# Nanobody swaps against Escherichia coli 5-keto-D-gluconate 5-reductase

Target sequence: MNDLFSLAGKNILITGSAQGIGFLLATGLGKYGAQIIINDITAERAELAVEKLHQEGIQAVAAPFNVTHKHEIDAAVEHIEKDIGPIDVLVNNAGIQRRHPFTEFPEQEWNDVIAVNQTAVFLVSQAVTRHMVERKAGKVINICSMQSELGRDTITPYAASKGAVKMLTRGMCVELARHNIQVNGIAPGYFKTEMTKALVEDEAFTAWLCKRTPAARWGDPQELIGAAVFLSSKASDFVNGHLLFVDGGMLVAV

Starting nanobody, numbered sequentially along its chain: EVQLVESGGGLVQPGGSLRLSCAASGFTIDVFVMAWFRQAPGKEREGVSGIRPDDGYTYYADSVKGRFTISSDNAKNTVYLQMNSLRPEDTAVYYCARGLDLDSYWSRPEDYPYWGKGTLVTVSS

Predicted starting complex, target first:
């Protein structure tokens, strides 16, 4: 019992995890011993992601559902808890981006961002934490953003939603900590992923990033995984209500 | 090397049409805001139209709405500006520009690290 970072025997549900950062975290947490429950809106993408994890020797199952549909969420969580196992860690990762000048932002696109990035975190967490309260154990990790603290041109609804998720993290901590539940967030900076490849290779963007970031480089994906392992494991049992910025110092520099 | 090459400018009578092209090389346009700016003599550069090639969303200055249409052909790495019902006020050098990323403000010149050399459009009788 001296391995503070082992995830052996844990079931971890990650929303929006068939691709991107969610899949990166799924792979990393799985390598620390967790069974990964992959969520995507489509069964096909979720099942493909599970197959990839199996090829890596990671235990995984698919749980397709739409994070904005309460009845789908409730049914999926009940199925997981009954037929797969207790959800020990929830990672709220599903999110979308929409970009417009503030004065030209379509109302429907504002609503879409709020529904996926903010309301969905509440709905999924509510369903999952009901079970964690009964067990007096659980961890919730909310994927936040630099925009939980900082504004940026063209993405005000995203920033609003990620600021709200910061406060959801704190509010859930205050109410759920007495049940031995830890609720924290990870706020990633800029990482080399398949989705960012074009920007990594772009001289102007990378120069901007290196100037803005004290570490003067892109993050490597492995460097984000450690934060997720820490917040999923017993190493963080007294860490609660915290946003961990993994950003090479970007937040604290002007 | 990032390059933006405009073509299609020229002399046209009021009410006429021109189609500007911006051939991009050294990058793929689909992860950057692309925009047309114009600068008349003695005036500041102003945003004319912008496009996000990834989802096709377009922006227009009020002065050109309904007359100009921006589009992209991602396979050809090219952005177009169809200019109809041209007016003498549209006379300017037109510049193609590429933003820093998809977060670039479409009409703000400071958000654009790369610019073409421009193509002159003259609208006169």
């Amino acid at each position: 019992m001296n391995d503070l970072f082992s995830l052996a025997g844990k079931n971890i549900l990650i929303t929006g995890s068939a691709q991107g950062i969610g899949f990166l975290l799924a792979t990393g947490l799985g390598k620390y011993g967790a069974q990964i429950i992959i969520n995507d809106i489509t069964a096909e993408r979720a099942e493909l992601a599970v197959e990839k994890l199996h090829q890596e020797g990671i235990q995984a199952v698919a749980a397709p559902f739409n994070v904005t549909h309460k009845h789908e969420i409730d049914a999926a969580v009940e199925h997981i808890e009954k037929d797969i196992g207790p959800i020990d860690v929830l990672v709220n990762n599903a999110g979308i981006q929409r970009r417009h000048p503030f004065t030209e932002f379509p109302e429907q696109e504002w609503n879409d961002v709020i529904a996926v990035n903010q309301t969905a975190v509440f709905l999924v967490s509510q369903a999952v934490t009901r079970h964690m309260v009964e067990r007096k154990a659980g961890k919730v990790i909310n994927i936040c953003s630099m925009q939980s603290e900082l504004g940026r041109d063209t993405i005000t609804p995203y920033a609003a939603s990620k600021g709200a998720v910061k406060m959801l993290t704190r509010g859930m901590c205050v109410e759920l900590a007495r049940h031995n539940i830890q609720v924290n967030g990870i706020a990633p900076g800029y990482f080399k992923t398949e989705m960012t490849k074009a920007l990594v290779e772009d001289e102007a963007f990378t120069a901007w990033l290196c100037k803005r970031t004290p570490a003067a480089r892109w993050g490597d994906p492995q460097e984000l995984i450690g934060a997720a392992v820490f917040l999923s494991s017993k190493a963080s049992d007294f860490v609660n209500g915290h946003l961990l910025f993994v950003d090479g110092g970007m937040l604290v520099a002007v | 090397e990032v390059q933006l090459v405009e073509s299609g400018g020229g002399l046209v009578q009021p009410g006429g049409s021109l189609r500007l092209s911006c051939a991009a090389s050294g990058f793929t346009i689909d992860v950057f805001v692309m925009a047309w700016f114009r600068q008349a003599p003695g005036k500041e550069r102003e945003g004319v139209s912008g496009i996000r090639p990834d989802d096709g969303y377009t922006y227009y200055a009020d002065s050109v709405k309904g007359r100009f249409t921006i589009s992209s052909d991602n396979a050809k790495n090219t952005v177009y500006l169809q200019m109809n019902s041209l007016r003498p006020e549209d006379t300017a050098v037109y510049y193609c520009a590429r933003g820093l990323d998809l977060d670039s403000y479409w009409s703000r010149p400071e958000d654009y690290p790369y610019w073409g050399k421009g193509t002159l459009v003259t609208v006169s009788s």

All structures and effects on binding described here were computed, and none was tested experimentally.

## Y59N and L102P

Together, Y59N and L102P were predicted to be neutral. In CDR2, Y59 had hydrogen-bonded to the target's H100 and R99 backbone while resting against its H100 and P101. The smaller asparagine traded these contacts for a hydrogen bond to target E104. In CDR3, proline kept leucine's contact with target R99 and added L199. Gains may have balanced losses, and the starting design remained the parent sequence.

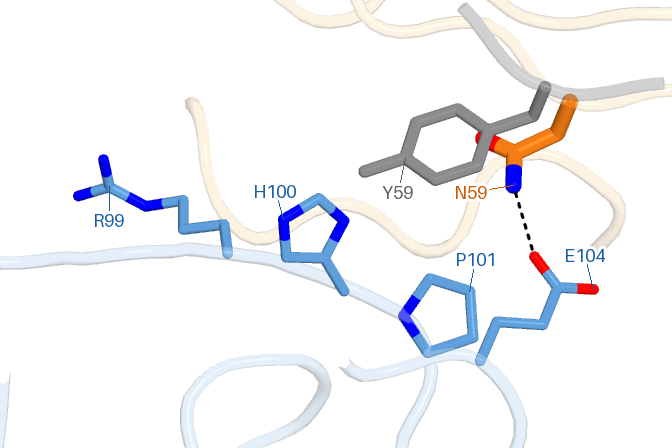
Y59N beside target R99, H100, P101 and E104, with the old side chain gray, the new one orange and target residues blue. Each close-up shows one of several predicted models, with close polar atoms joined by dashes; the description keeps to bonds found in a majority of the models.

## Y57V, Y59N and L100I

Combining Y57V, Y59N and L100I was predicted to be strongly deleterious. In the parent sequence, both CDR2 tyrosines touched target H100, while L100 in CDR3 lay against target A204, F205 and W208. The variant could not be placed reliably on the target, leaving its new contacts unknown.

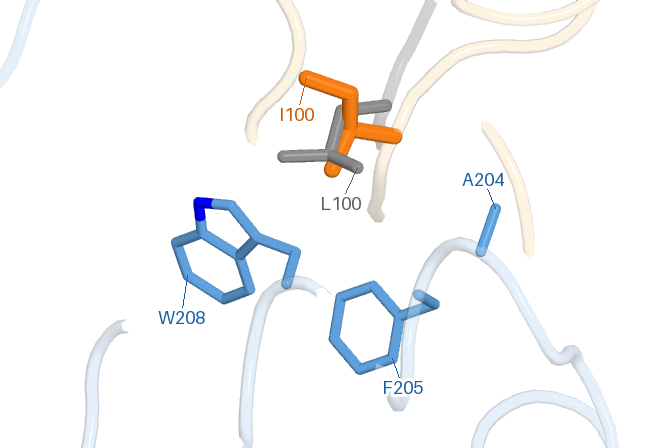
L100I near target A204, F205 and W208.

## Y59W, R108Q and Y114D

The variant carrying Y59W, R108Q and Y114D was predicted to be highly deleterious. Tryptophan lacks tyrosine's hydroxyl, glutamine cannot keep CDR3's salt bridge to target D153, and aspartate put charge where Y114 had touched target A204. Any of these could have mattered, but no dependable complex emerged to distinguish them.

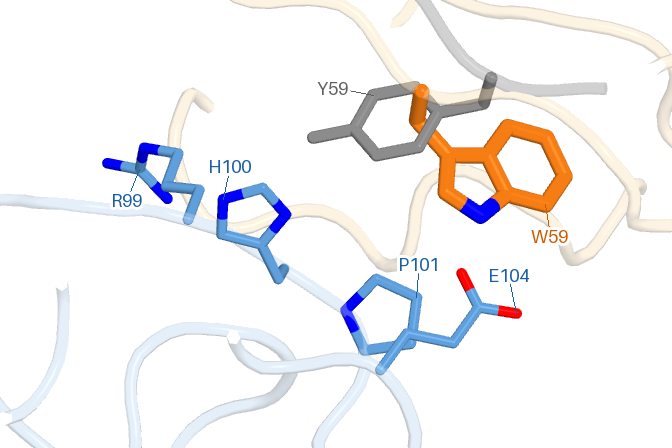
Y59W with target R99, H100, P101 and E104.

## R98K, L102N and S104E

The CDR3 swaps R98K, L102N and S104E had a large deleterious predicted effect. Binder R98 had formed a salt bridge with target D202, L102 had leaned on target R99, and S104 had grazed target T154. Lysine preserves charge but changes reach and hydrogen-bond geometry, so even that swap may have contributed, although the variant's placement was uncertain.

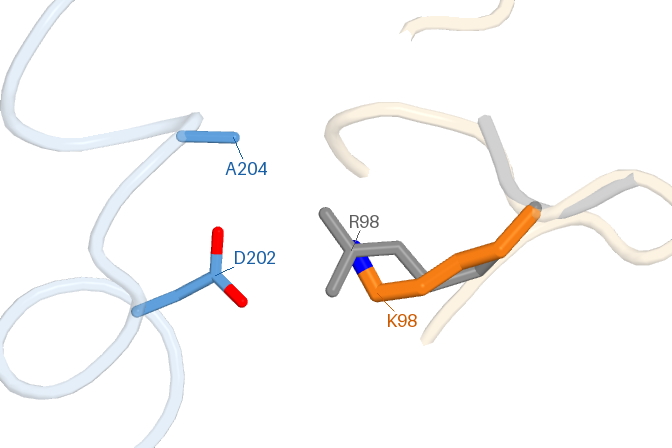
R98K overlaid on the parent's pose, near target D202 and A204.

## L102Y, D103Y and R108K

L102Y, D103Y and R108K, all in CDR3, were predicted to be severely deleterious, with no trustworthy bound arrangement. Binder D103 had formed salt bridges with target R99 and R152, which tyrosine cannot replace. That loss was a plausible cause, though it could not be separated from added bulk at binder position 102 or an altered partner for target D153.

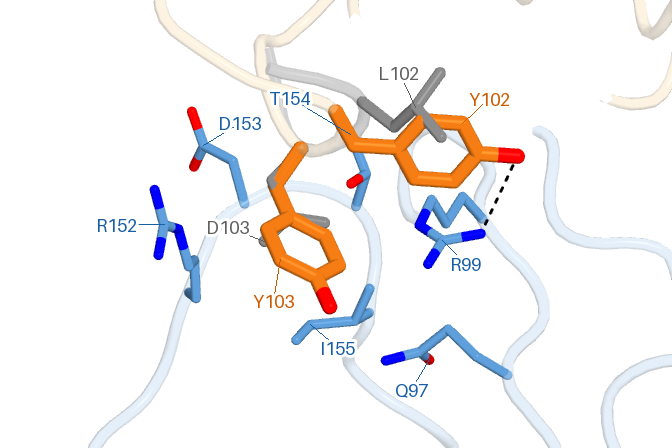
D103Y and L102Y among target R99, R152, T154 and I155.

## Y59N and L100I

The pair Y59N and L100I was predicted to be strongly deleterious, so the earlier setback had not required Y57V. No reliable complex was obtained. Disturbing contacts with the target's R99–P101 loop and its hydrophobic patch around F205 simultaneously may have been too costly in this background.

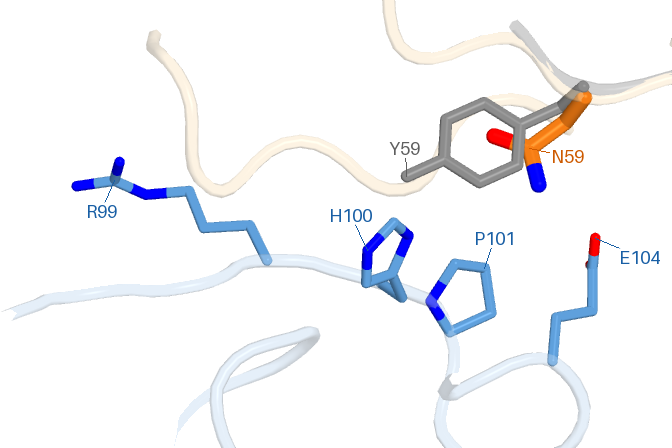
Y59N superimposed on the parent's pose, beside target R99, H100, P101 and E104.

## L100I, L102P and Y105M

L100I, L102P and Y105M were jointly predicted to be beneficial. Isoleucine retained only target F205 from leucine's contacts, but proline reached target L199 as well as R99. Flexible methionine kept tyrosine's contact with target P101 and extended to D153 and T154. Broader packing, perhaps helped by proline stiffening CDR3, could explain the gain. This variant became the parent sequence.

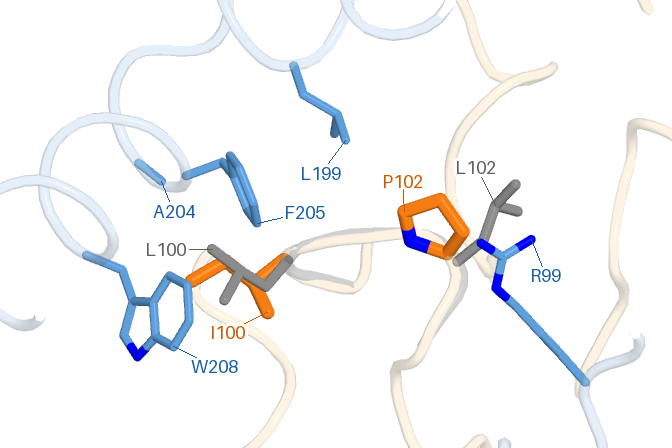
L100I and L102P with target R99, L199, A204, F205 and W208.

## R52V and M105F

For R52V with M105F, the prediction was sharply deleterious. R52 in CDR2 had lain against target R99, and M105 had fitted against target P101, D153 and T154. Valine might have been too short, or phenylalanine too rigid, but the modeled complex was too uncertain to tell.

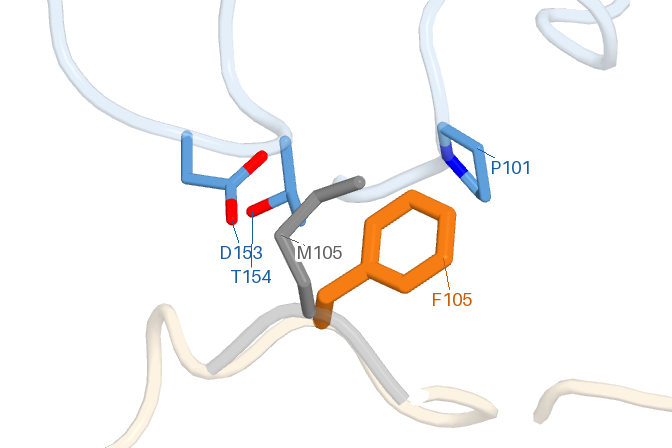
M105F beside target P101, D153 and T154.

## Y59H and D103G

Y59H plus D103G was predicted to be deleterious. Histidine exchanged tyrosine's contacts for a hydrogen bond to target E104. Glycine lost the salt bridges to target R99 and R152 and the backbone hydrogen bond to target T154, leaving only glancing contacts. Binder W106 also lost its packing against target P101. Removing the acid between two arginines seemed the likeliest cost.

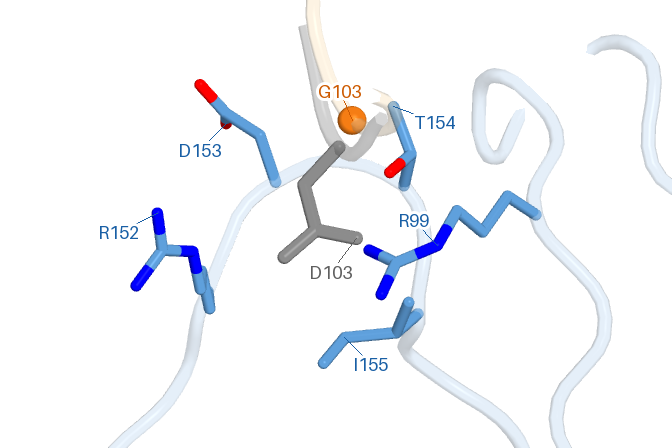
D103G near target R99, R152, D153 and T154.

## Y59N and S104T

Pairing Y59N with S104T was predicted to be beneficial. Asparagine again gave up hydrogen bonds to target R99 and H100 for one to target E104, while threonine, like serine, only brushed target T154. Binder Y57 gained contact with target P101, whereas binder W106 lost its contacts with target P101 and E104. These exchanges did not clearly explain the improvement. Both swaps entered the parent sequence, which now accommodated the previously unfavorable N59 and I100 pair.

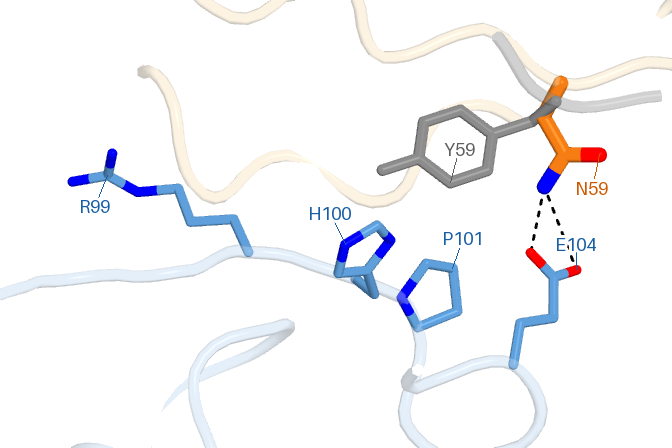
Y59N alongside target R99, H100, P101 and E104.

## P102R and Y114V

P102R and Y114V were predicted to be highly deleterious, and the variant had no convincing placement. Binder P102 had touched target R99 and L199, so arginine may have introduced charge repulsion while freeing the loop. Y114 had rested on target A204 and hydrogen-bonded to its backbone, contacts that the shorter valine might not sustain.

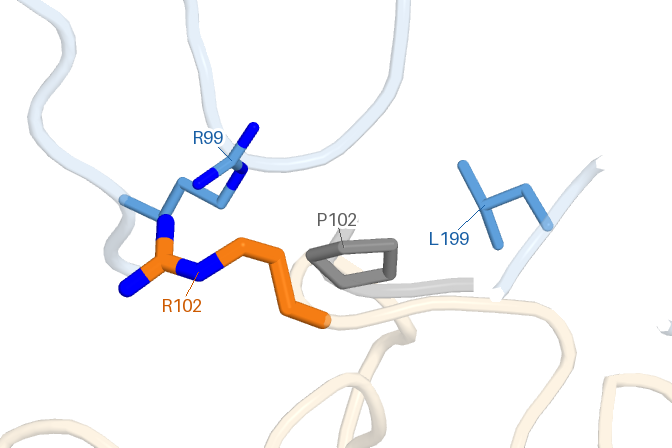
P102R laid onto the parent's pose, near target R99 and L199.

## N59T and T104D

A strongly deleterious effect was predicted for N59T with T104D. Threonine may not have reproduced asparagine's hydrogen bond to target E104. Aspartate added negative charge at a position that had skimmed target T154, next to the acidic D153. Without a credible complex, both explanations remained tentative.

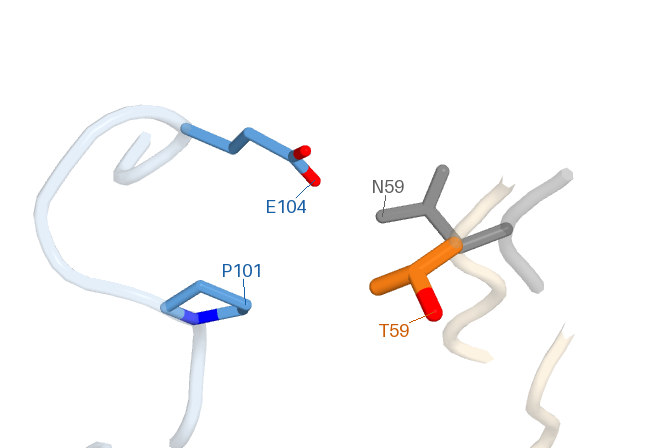
N59T beside target P101 and E104.

## F32N and N59S

Swapping in F32N and N59S was predicted to be severely deleterious. In CDR1, a small polar group replaced the ring that had covered target L199 and D202, while serine shortened the side chain that had reached target E104. Either contact may have been lost, but the new interface could not be modeled confidently.

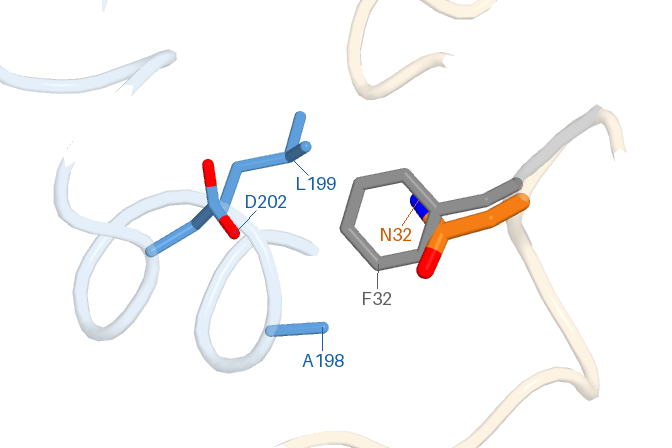
F32N overlaid on the parent's pose, with target A198, L199 and D202.

## Y57V and D103E

Y57V with D103E was predicted to be beneficial. Glutamate preserved the salt bridges to target R99 and R152 and the backbone hydrogen bond to T154, and its longer chain added packing against target R99 and I155. Valine still touched target H100 but released P101, which binder N59 now contacted. Binder M105 lost target D153, and binder R52's positive charge came close to that of target R99. Glutamate's fuller fit may have outweighed these costs, although neither swap was tested alone. Both were carried forward.

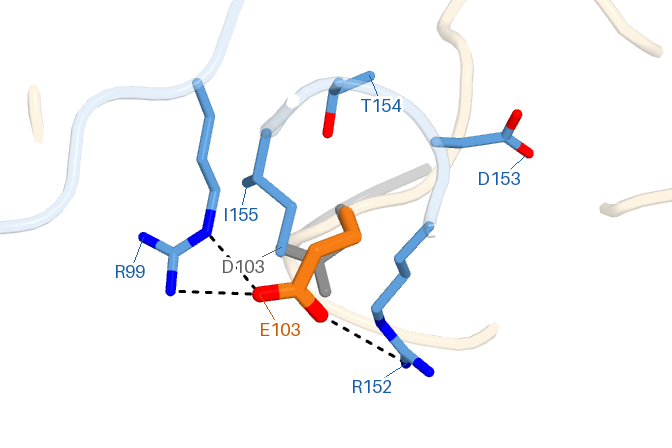
D103E among target R99, R152, T154 and I155.

## R98P and P102F

R98P and P102F together were predicted to be strongly deleterious. Proline removed the charge that had paired with target D202, and phenylalanine replaced the compact ring lying against target R99 and L199. Relocating a proline could also have reshaped CDR3, though no reliable structure showed this. The parent sequence was retained.

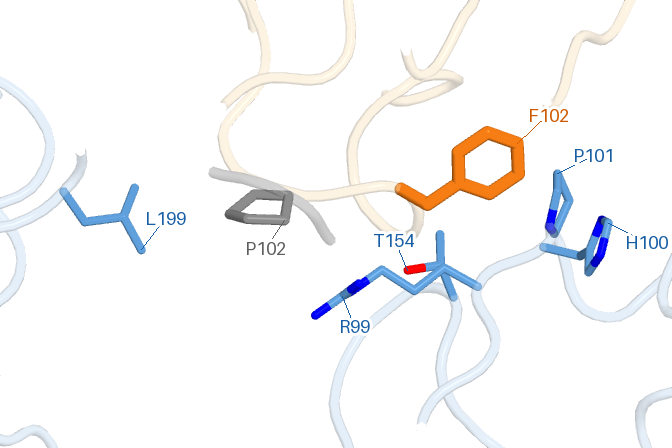
P102F superimposed on the parent's pose, near target R99, P101, T154 and L199.

## What the predictions favored

The best design combined Y57V, Y59N, L100I, L102P, D103E, S104T and Y105M, a set predicted to be strongly beneficial relative to the start.

Final sequence: EVQLVESGGGLVQPGGSLRLSCAASGFTIDVFVMAWFRQAPGKEREGVSGIRPDDGVTNYADSVKGRFTISSDNAKNTVYLQMNSLRPEDTAVYYCARGIDPETMWSRPEDYPYWGKGTLVTVSS

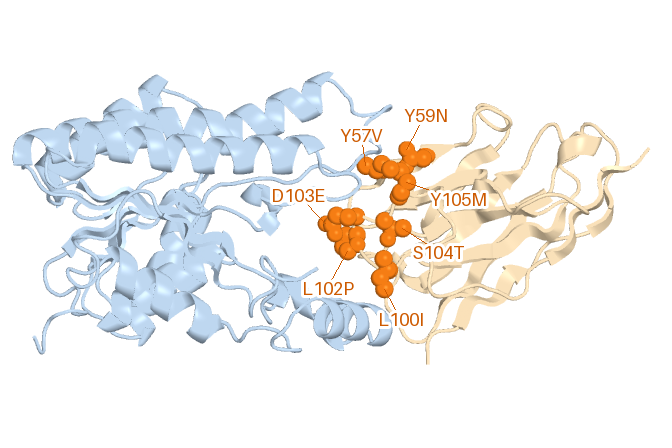
The final complex, with the target pale blue, the binder pale orange and side chains that differ from the start as orange spheres.

The predictions favored a CDR3 that matched the target's charges. Binder position 103 suited an acid, glutamate in the best design, between target R99 and R152. Binder D101 also paired with target R152, while binder R98 and R108 met target D202 and D153, respectively.

Around these salt bridges, the favored binder kept nonpolar packing: F32 and P102 against target L199, I100 at the target's A204–F205 helix, and M105 against target P101 and T154. In CDR2, it placed R52 on target R99, V57 on target H100, and N59 within hydrogen-bonding reach of target E104.

The predictions argued against removing the salt bridges, putting large side chains at binder position 102, or shrinking binder F32, R52 or Y114. Because every variant carried several swaps, these lessons applied most securely to combinations: N59 and I100 fared poorly together in the starting background, yet both belonged to the best predicted design.